Interviewer: The target is the outer membrane chaperone Skp, from an unclassified Porphyromonas, and the binder is a 94-residue minibinder.
Target sequence: MIKKNFLHSGAALLGCAALLTLASCQQGKQTQSATTVVASATEEAQLPIAYVRMDSVLSQYKYAQDVQATLAKDADGHRTRLQGRAAAFQKAAEDFQRRAQINAFISEEAAQKEQAKVIGMQQEVQNLELKLGQELAMKGQLMQEDILKEIQAQIKIFNQDGRYKLVLINSGVLYADESMDITDAFIQHLNAAYKPEMAQASADSVAKKSK
Starting binder, our first template: SRRRRLEEQRRRIEEALARIAARLAELQRRGDATREDIREVQREFREAMREAREYRRRSPDSEEARRRFRFMMIYNLILFGFFMFIVKRRLRRL

In silico complex, binder last:
Amino acid sequence: MIKKNFLHSGAALLGCAALLTLASCQQGKQTQSATTVVASATEEAQLPIAYVRMDSVLSQYKYAQDVQATLAKDADGHRTRLQGRAAAFQKAAEDFQRRAQINAFISEEAAQKEQAKVIGMQQEVQNLELKLGQELAMKGQLMQEDILKEIQAQIKIFNQDGRYKLVLINSGVLYADESMDITDAFIQHLNAAYKPEMAQASADSVAKKSK
Amino acid sequence: SRRRRLEEQRRRIEEALARIAARLAELQRRGDATREDIREVQREFREAMREAREYRRRSPDSEEARRRFRFMMIYNLILFGFFMFIVKRRLRRL
Repeated sequence: MIKKNFLHSGAALLGCAALLTLASCQQGKQTQSATTVVASATEEAQLPIAYVRMDSVLSQYKYAQDVQATLAKDADGHRTRLQGRAAAFQKAAEDFQRRAQINAFISEEAAQKEQAKVIGMQQEVQNLELKLGQELAMKGQLMQEDILKEIQAQIKIFNQDGRYKLVLINSGVLYADESMDITDAFIQHLNAAYKPEMAQASADSVAKKSK
Repeated sequence: SRRRRLEEQRRRIEEALARIAARLAELQRRGDATREDIREVQREFREAMREAREYRRRSPDSEEARRRFRFMMIYNLILFGFFMFIVKRRLRRL
């Protein structure tokens, strides 16, 4: 800072009989009111505001990628299970048709029981497909909520120094200067803080809640 | 549009098979099906199933939709197969 006590009062008086001739005027300092006003307006117009491209965060955040991988694995398991049940139904239906054509049932009642069994297998496949679809959708929704909670927790840590007073998502932002975009830095922070156990913990917690 | 025409064809097939299934049930309940009744329902069923196979070959449906349509076809095959078994046994007794 340039605020210093000036030191010339004591030493100048001792050394100079000509001090009376050098009684110089103290030059007034100009107050830069216009500069201060401009600086203040500039700071207010450039409030510490940042924005985050949320689609980029969700696509590049390892936590979100691991959740998507988990859900994709579950979906593949569901598809395999459904395909097995569908194949069993189709085989049973083909066997029923063959036996009916060659009159291989002992009685009309035996044929009716087998028909009902095969039709019941079809309903079981349809019910399983609906149930598995609902389970996957619920798990995906709850796990995504956990990701968003973590993102919200981590932006607070990322912004511990209070540099930003407001952090926006890009939804509804028509224009913002590139200097306000913190997306890449925030992604790096998120991925540095992420531990693979977090996706597993989310899946375990979601299973407990869906009970 | 092409998608609308395909959806309309699917609906017609489903409606035709539903009418055939209802007629099978009626003929079974009454027990008075003539040979002519049986031939007529056979002809209608074969025609509906032929149209269903054509639709399935041409349709750009999702895997889920294709599976549901195939199951609908199998369901009607089971109904018709049971009907033919019953009718043939009862005609042999006469």
Structures and binding calls alike are computed from predicted interface quality, and no experiment stands behind them. Round one makes two swaps on the binder's third helix, E64→A/F71→L. How does the pair fare?

Designer: It is predicted to improve binding, so it becomes the template. Binder E64 sat against the target's E129, two negative charges side by side; A64 hardly reaches that residue. L71 still packs on target A86, F89 and V125 and keeps its backbone H-bond to Q122, though it no longer packs on Q122's side chain. Nearby, binder E63 gains an H-bond to Q83, and R67 now packs on L82 and A86. Relief of the charge clash probably helps, but the two swaps can't be separated.

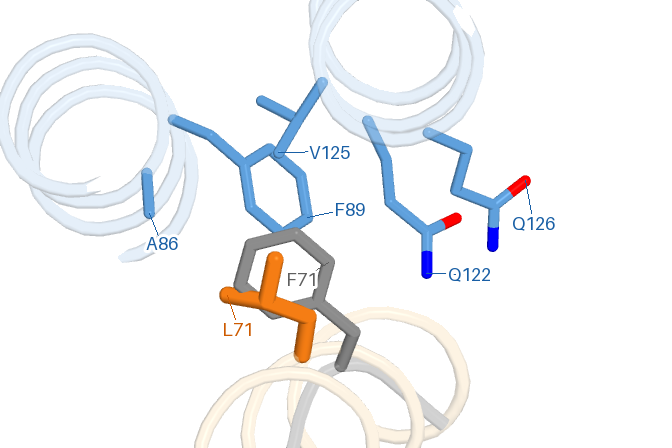
Binder F71→L, with the old side chain in gray, the new one in orange and target residues A86, F89, Q122, V125 and Q126 in blue. Each close-up shows one of several predicted models, with close polar atoms joined by dashes; the text follows the consensus of the predictions, so the two can differ.

Interviewer: On that template, the next round tries E63→R/L71→V/L77→V/F85→M. What happens?

Designer: This one is predicted to bind much worse, and the template stays. The model offers no reliable placement for the variant, so only the old contacts can guide us. E63 forms a salt bridge with target R79 and an H-bond to Q83. L71 packs on A86, F89 and V125, L77 gives a backbone H-bond to Q97, and F85 packs on A100, N103, F105, E108 and A111. An arginine at 63 would likely repel R79, though any of the four could be to blame.

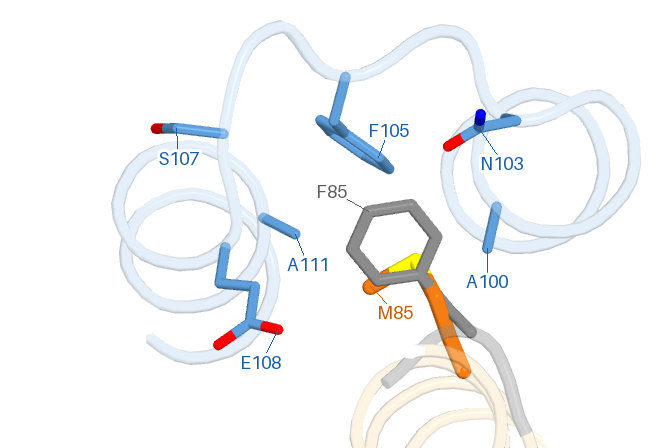
Binder F85→M, laid onto the earlier design's pose, near target A100, N103, F105, S107, E108 and A111.

Interviewer: Now the far end of the same helix: R90→I/R92→L, on the same template. Better or worse?

Designer: Much worse: the pair is expected to be a far weaker binder, and the template is kept. R90 makes a salt bridge with the target's E108, while R92 only grazes N103. Isoleucine has no charge to offer E108, which may be the main cost, but the variant has no dependable pose to confirm it.

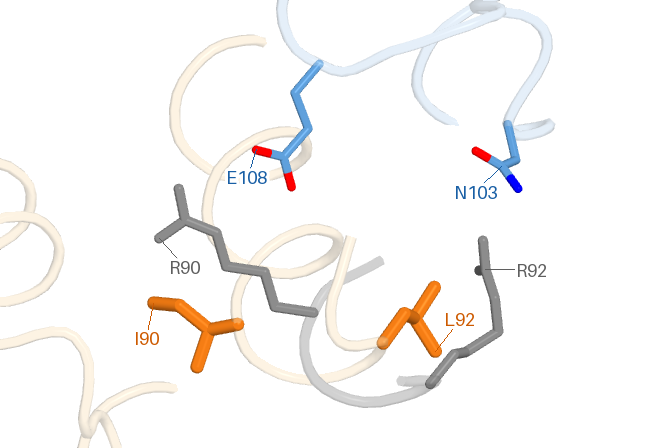
Binder R90→I and R92→L, laid onto the earlier design's pose, beside target N103 and E108.

Interviewer: The next round is R67→W/I78→Q. Does the template hold?

Designer: It does, since the pair is predicted to weaken binding severely. Here there is a pose to read, and it has shifted. W67 packs on target A86, V125 and E129, but the salt bridge R67 made with E129 is gone. I78 packed on F89, A93, F96 and I119; Q78 keeps only A93 and adds V118. E63's H-bond to Q83 and L71's backbone H-bond to Q122 disappear too. A polar side chain probably suits that greasy patch poorly, though the tryptophan may share the blame.

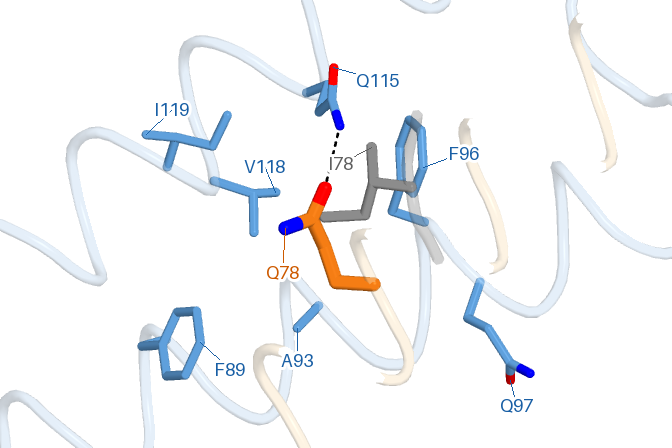
Binder I78→Q among target F89, A93, F96, Q97, Q115, V118 and I119.

Interviewer: Four swaps this time, again on the template: L77→T/I78→G/L79→H/F85→W. How do they do?

Designer: Binding is predicted to be badly impaired, so nothing carries forward. I78 and F85 have the most to lose: the first packs on target F89, A93, F96 and I119, the second on A100, N103, F105, E108 and A111. L77 contributes a backbone H-bond to Q97, and L79 lightly touches Q115 and I119. Glycine has no side chain to fill I78's place, a likely part of the damage. With no trustworthy pose, the share due to W85 stays unknown.

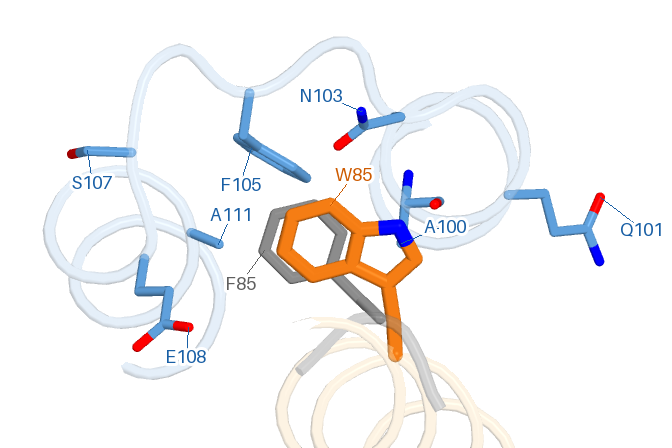
Binder F85→W, laid onto the earlier design's pose, with target A100, Q101, N103, F105, S107, E108 and A111.

Interviewer: What about E63→K/R68→H/Y75→R/L77→M?

Designer: The set is expected to be a weaker binder, by a clear margin but not a collapse, and the template stands. K63 finds no steady partner, where E63 held target R79 and Q83; two positive charges would tend to repel. H68 keeps an H-bond to E129 but loses R68's salt bridge. R75 still packs on Q122 but not I119, and M77 only brushes Q97, without the backbone H-bond. Which loss matters most can't be told.

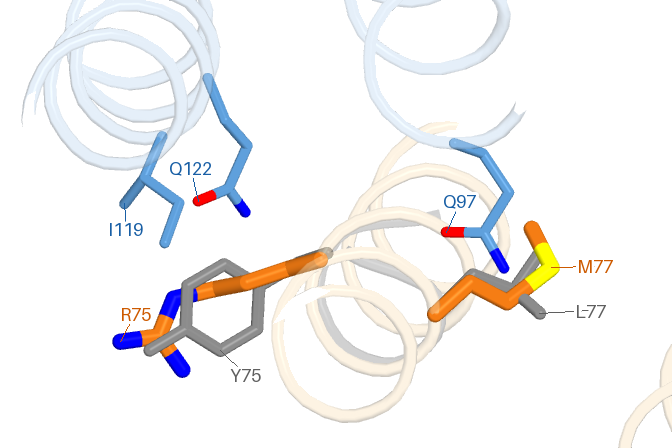
Binder Y75→R and L77→M, with target Q97, I119 and Q122.

Interviewer: Next comes L71→S/R92→T, on the unchanged template. And the prediction?

Designer: A far weaker binder, so it is set aside. L71 packs on target A86, F89 and V125; R92 hardly meets N103. Serine is small and polar, so it would probably leave that greasy contact unfilled. The variant's own contacts can't be read with any confidence, and R92→T can't be cleared.

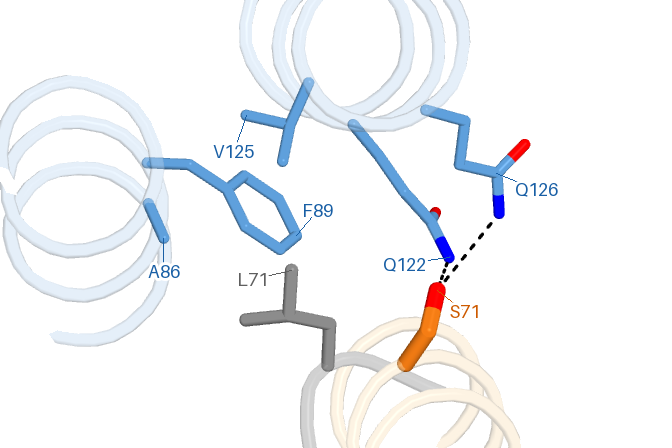
Binder L71→S near target A86, F89, Q122, V125 and Q126.

Interviewer: Two phenylalanines change in this round: F82→W/F85→Q. Does the template survive?

Designer: Yes, because the double swap is predicted to bind much worse. F82 packs on target F96, A111, Q112 and Q115, and its neighbor F85 on A100, N103, F105, E108 and A111. Glutamine gives up the aromatic ring at 85, which likely hurts. Whether tryptophan is tolerable at 82 remains open, as the model settles on no clear pose.

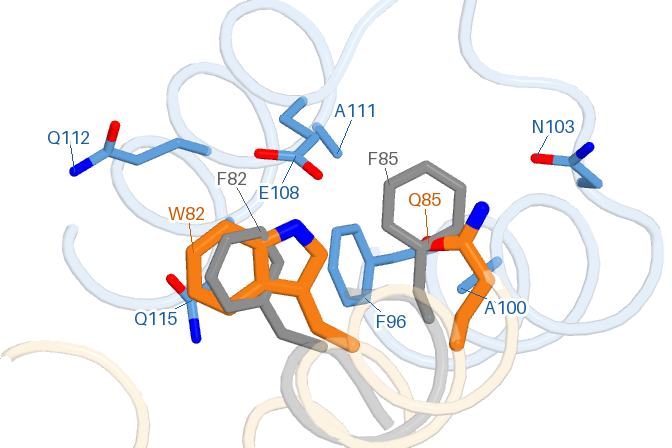
Binder F82→W and F85→Q, laid onto the earlier design's pose, with target F96, A100, N103, E108, A111, Q112 and Q115.

Interviewer: And M72→Y/F82→S?

Designer: It is predicted to weaken binding by a wide margin, leaving the template in place. M72 only skims the target's Q122, whereas F82 packs on F96, A111, Q112 and Q115. Swapping a large ring for a tiny polar group at 82 is the likelier harm, an inference from the old contacts alone, since the new ones are not resolved.

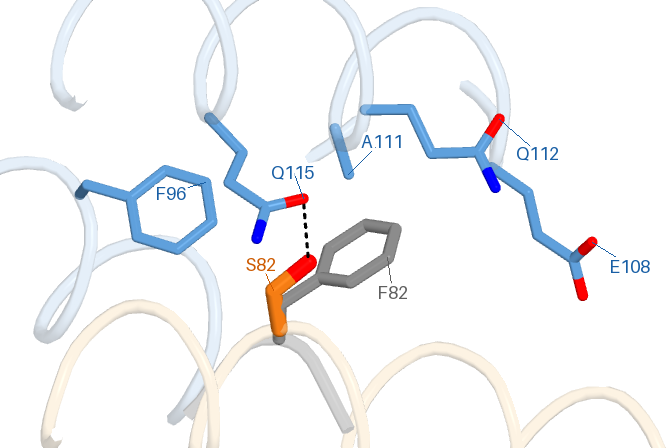
Binder F82→S beside target F96, E108, A111, Q112 and Q115.

Interviewer: The following round puts I78→Q/F85→E on the template. Which way does it go?

Designer: Sharply down: this is expected to be a much weaker binder, and the template remains. Both old residues bury grease against the target, I78 on F89, A93, F96 and I119, F85 on A100, N103, F105, E108 and A111. The new glutamate would carry a negative charge toward E108, itself negative, which probably adds to the loss. No firm pose shows how either new side chain sits.

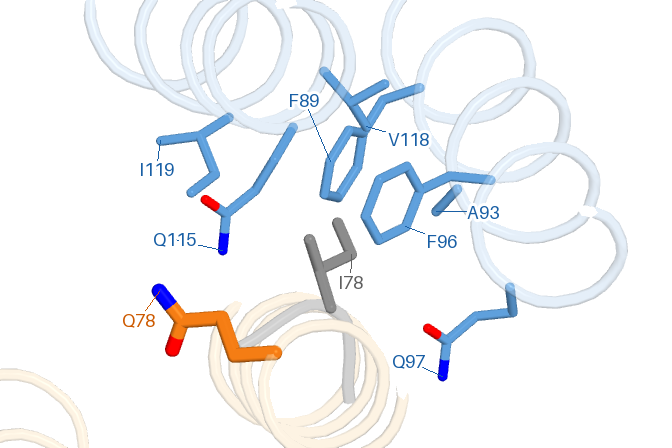
Binder I78→Q, laid onto the earlier design's pose, with target F89, A93, F96, Q97, Q115, V118 and I119.

Interviewer: Then E63→D/M72→V/Y75→H/R90→E. What is the call?

Designer: Binding is predicted to suffer heavily, so the template is unchanged. R90's salt bridge with target E108 would become a meeting of two negative charges, the plainest suspect. D63 keeps the charge that E63 offers R79, but on a shorter side chain. Y75 packs on I119 and Q122, and M72 barely meets Q122. The variant's pose is too uncertain to divide the blame.

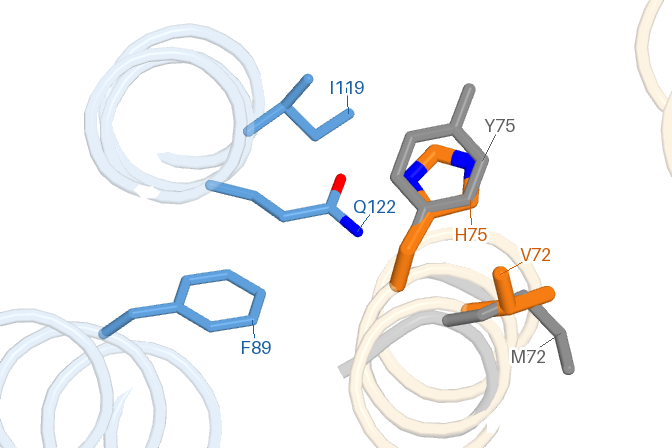
Binder M72→V and Y75→H, laid onto the earlier design's pose, near target F89, I119 and Q122.

Interviewer: How about I74→R/F82→L?

Designer: Predicted to bind far worse, it leaves the template as it was. I74 packs on target F89 and Q90, and F82 on F96, A111, Q112 and Q115. A charged arginine likely fits poorly against F89. Leucine at 82 is still greasy but lacks the ring, and without a credible pose its part can't be judged.

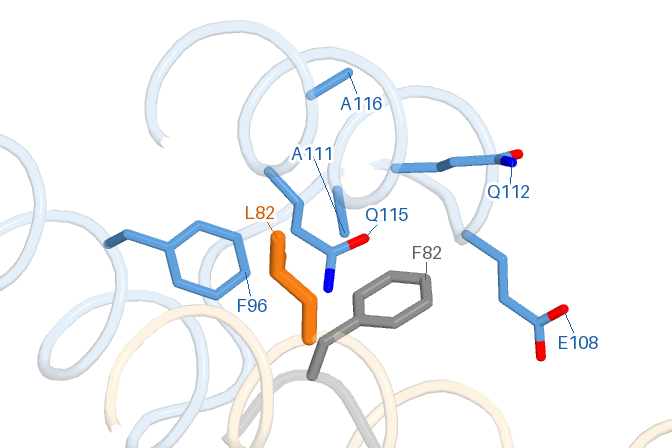
Binder F82→L, laid onto the earlier design's pose, with target F96, E108, A111, Q112, Q115 and A116.

Interviewer: The next four sit close together: Y75→K/L77→E/I78→V/L79→I. Do they help or hurt?

Designer: They help: the set is predicted to strengthen binding, and it becomes the new template. K75 packs on target I119 and Q122 just as Y75 did, and E77 keeps the backbone H-bond to Q97. V78 holds A93 and F96 and picks up V118, while giving up F89 and I119. I79 now packs on I119, which L79 only grazed. L71's backbone H-bond to Q122 is lost. The contacts roughly balance, so they don't fully explain the gain.

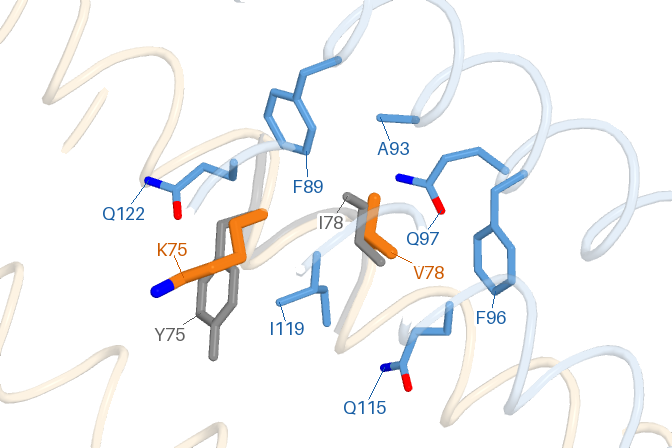
Binder Y75→K and I78→V among target F89, A93, F96, Q97, Q115, I119 and Q122.

Interviewer: On this new template, R68→F/G81→K. What is the result?

Designer: The pair is expected to be a much weaker binder, so the new template holds. R68 makes a salt bridge with target E129; F68 has no charge and packs on Q126 instead. K81 gains packing on Q97, where G81 merely touched F96, Q97 and A100. E63 also loses its salt bridge with R79 and its H-bond to Q83, and R67 slips off L82. Losing charge pairing likely matters, though G81→K may contribute.

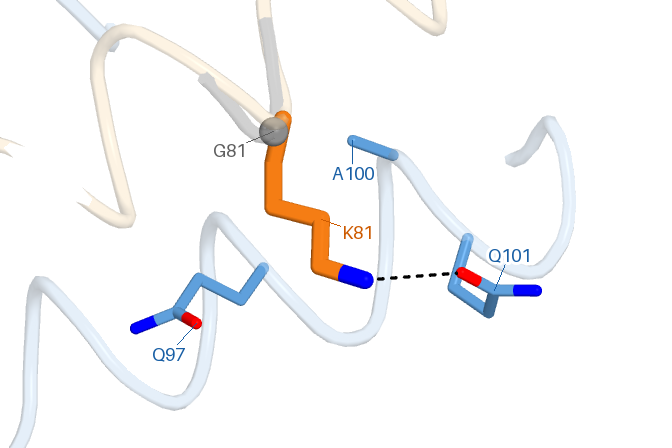
Binder G81→K beside target Q97, A100 and Q101.

Interviewer: And M72→L/I79→Y/F85→L/I86→N?

Designer: Binding is predicted to drop steeply, and the template stays. L85 keeps target A100, N103 and F105 but loses A111. N86 only brushes E108, on which I86 packed. Nearby, R90 drops its salt bridge with E108, and R89 its H-bond to the backbone of I106. Y79 still packs on I119, V78 gains contact there too, and L72 finds no steady partner. The smaller, ringless side chain at 85 may explain part of the fall.

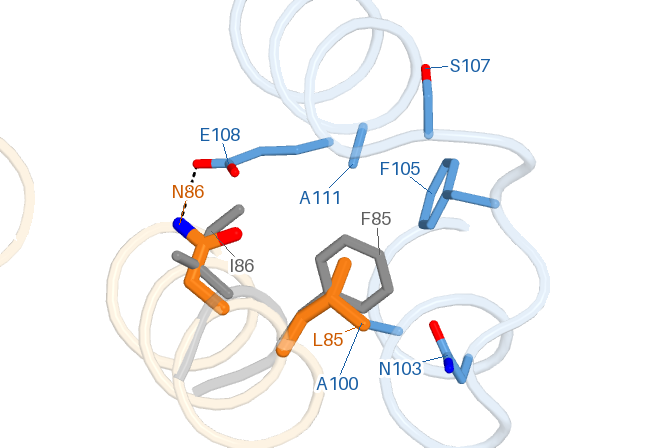
Binder F85→L and I86→N, with target A100, N103, F105, S107, E108 and A111.

Interviewer: Now R67→F/K75→I, on the same template. Does more grease pay?

Designer: No, this pair is predicted to impair binding plainly, though not drastically, and it is not adopted. F67 packs on target A86, V125 and E129 but loses L82 and the salt bridge with E129. I75 keeps I119 and Q122 and adds F89 and V118. Elsewhere, E63's H-bond to Q83, L71's packing on A86 and I79's on I119 all go. The missing charge at 67 is a reasonable suspect, not a proven one.

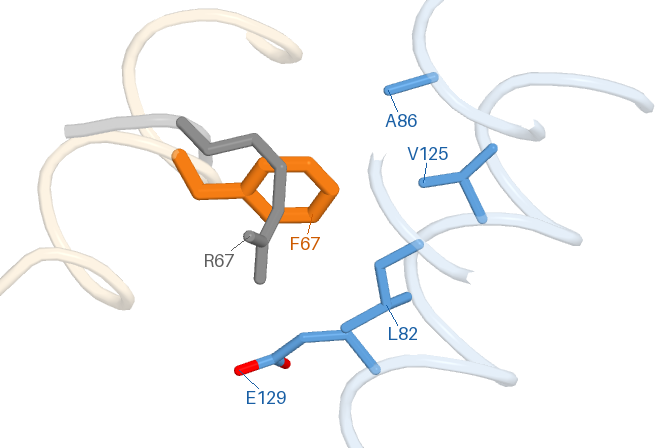
Binder R67→F near target L82, A86, V125 and E129.

Interviewer: Which design finishes as the overall best?

Designer: The one from the Y75→K/L77→E/I78→V/L79→I round, which also carries E64→A/F71→L. It is predicted to bind far better than the starting design.
Final binder: SRRRRLEEQRRRIEEALARIAARLAELQRRGDATREDIREVQREFREAMREAREYRRRSPDSEAARRRFRLMMIKNEVIFGFFMFIVKRRLRRL

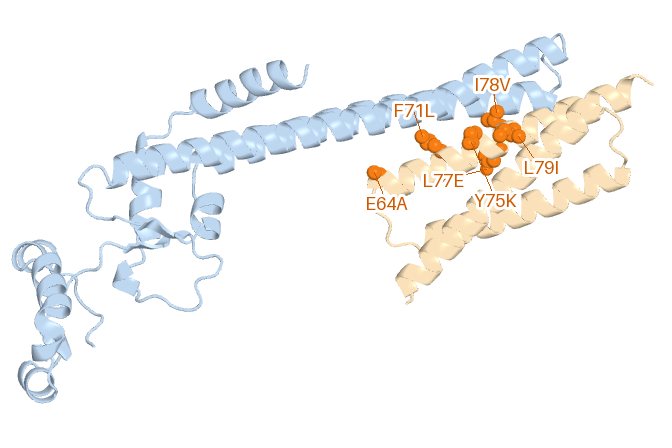
The whole final complex, target in pale blue and binder in pale orange, with the side chains that differ from the start as orange spheres.

Interviewer: So what does this target want from a binder?

Designer: Every round combined swaps, so these are leanings in the predictions, not isolated effects. They favor a greasy stripe along the third helix. F82 and F85 anchor it against the target's F96, A100, F105 and A111, and every round that replaced either one fell steeply. Position 78 wants a branched greasy side chain: isoleucine and valine both serve, while glutamine and glycine appear only in losing sets. Leucine suits 71, and isoleucine suits 74 and 79.

Charge belongs around that stripe. The predictions favor glutamate at 63 facing target R79, arginines at 67 and 68 facing E129, and arginine at 90 facing E108. Every round that changed one of these lost ground. Position 75 is looser, since tyrosine and lysine both work there, and 77 accepts leucine or glutamate.

What to avoid is like charge against R79, E108 or E129, polar or tiny side chains in the greasy stripe, and trading a salt bridge for extra grease.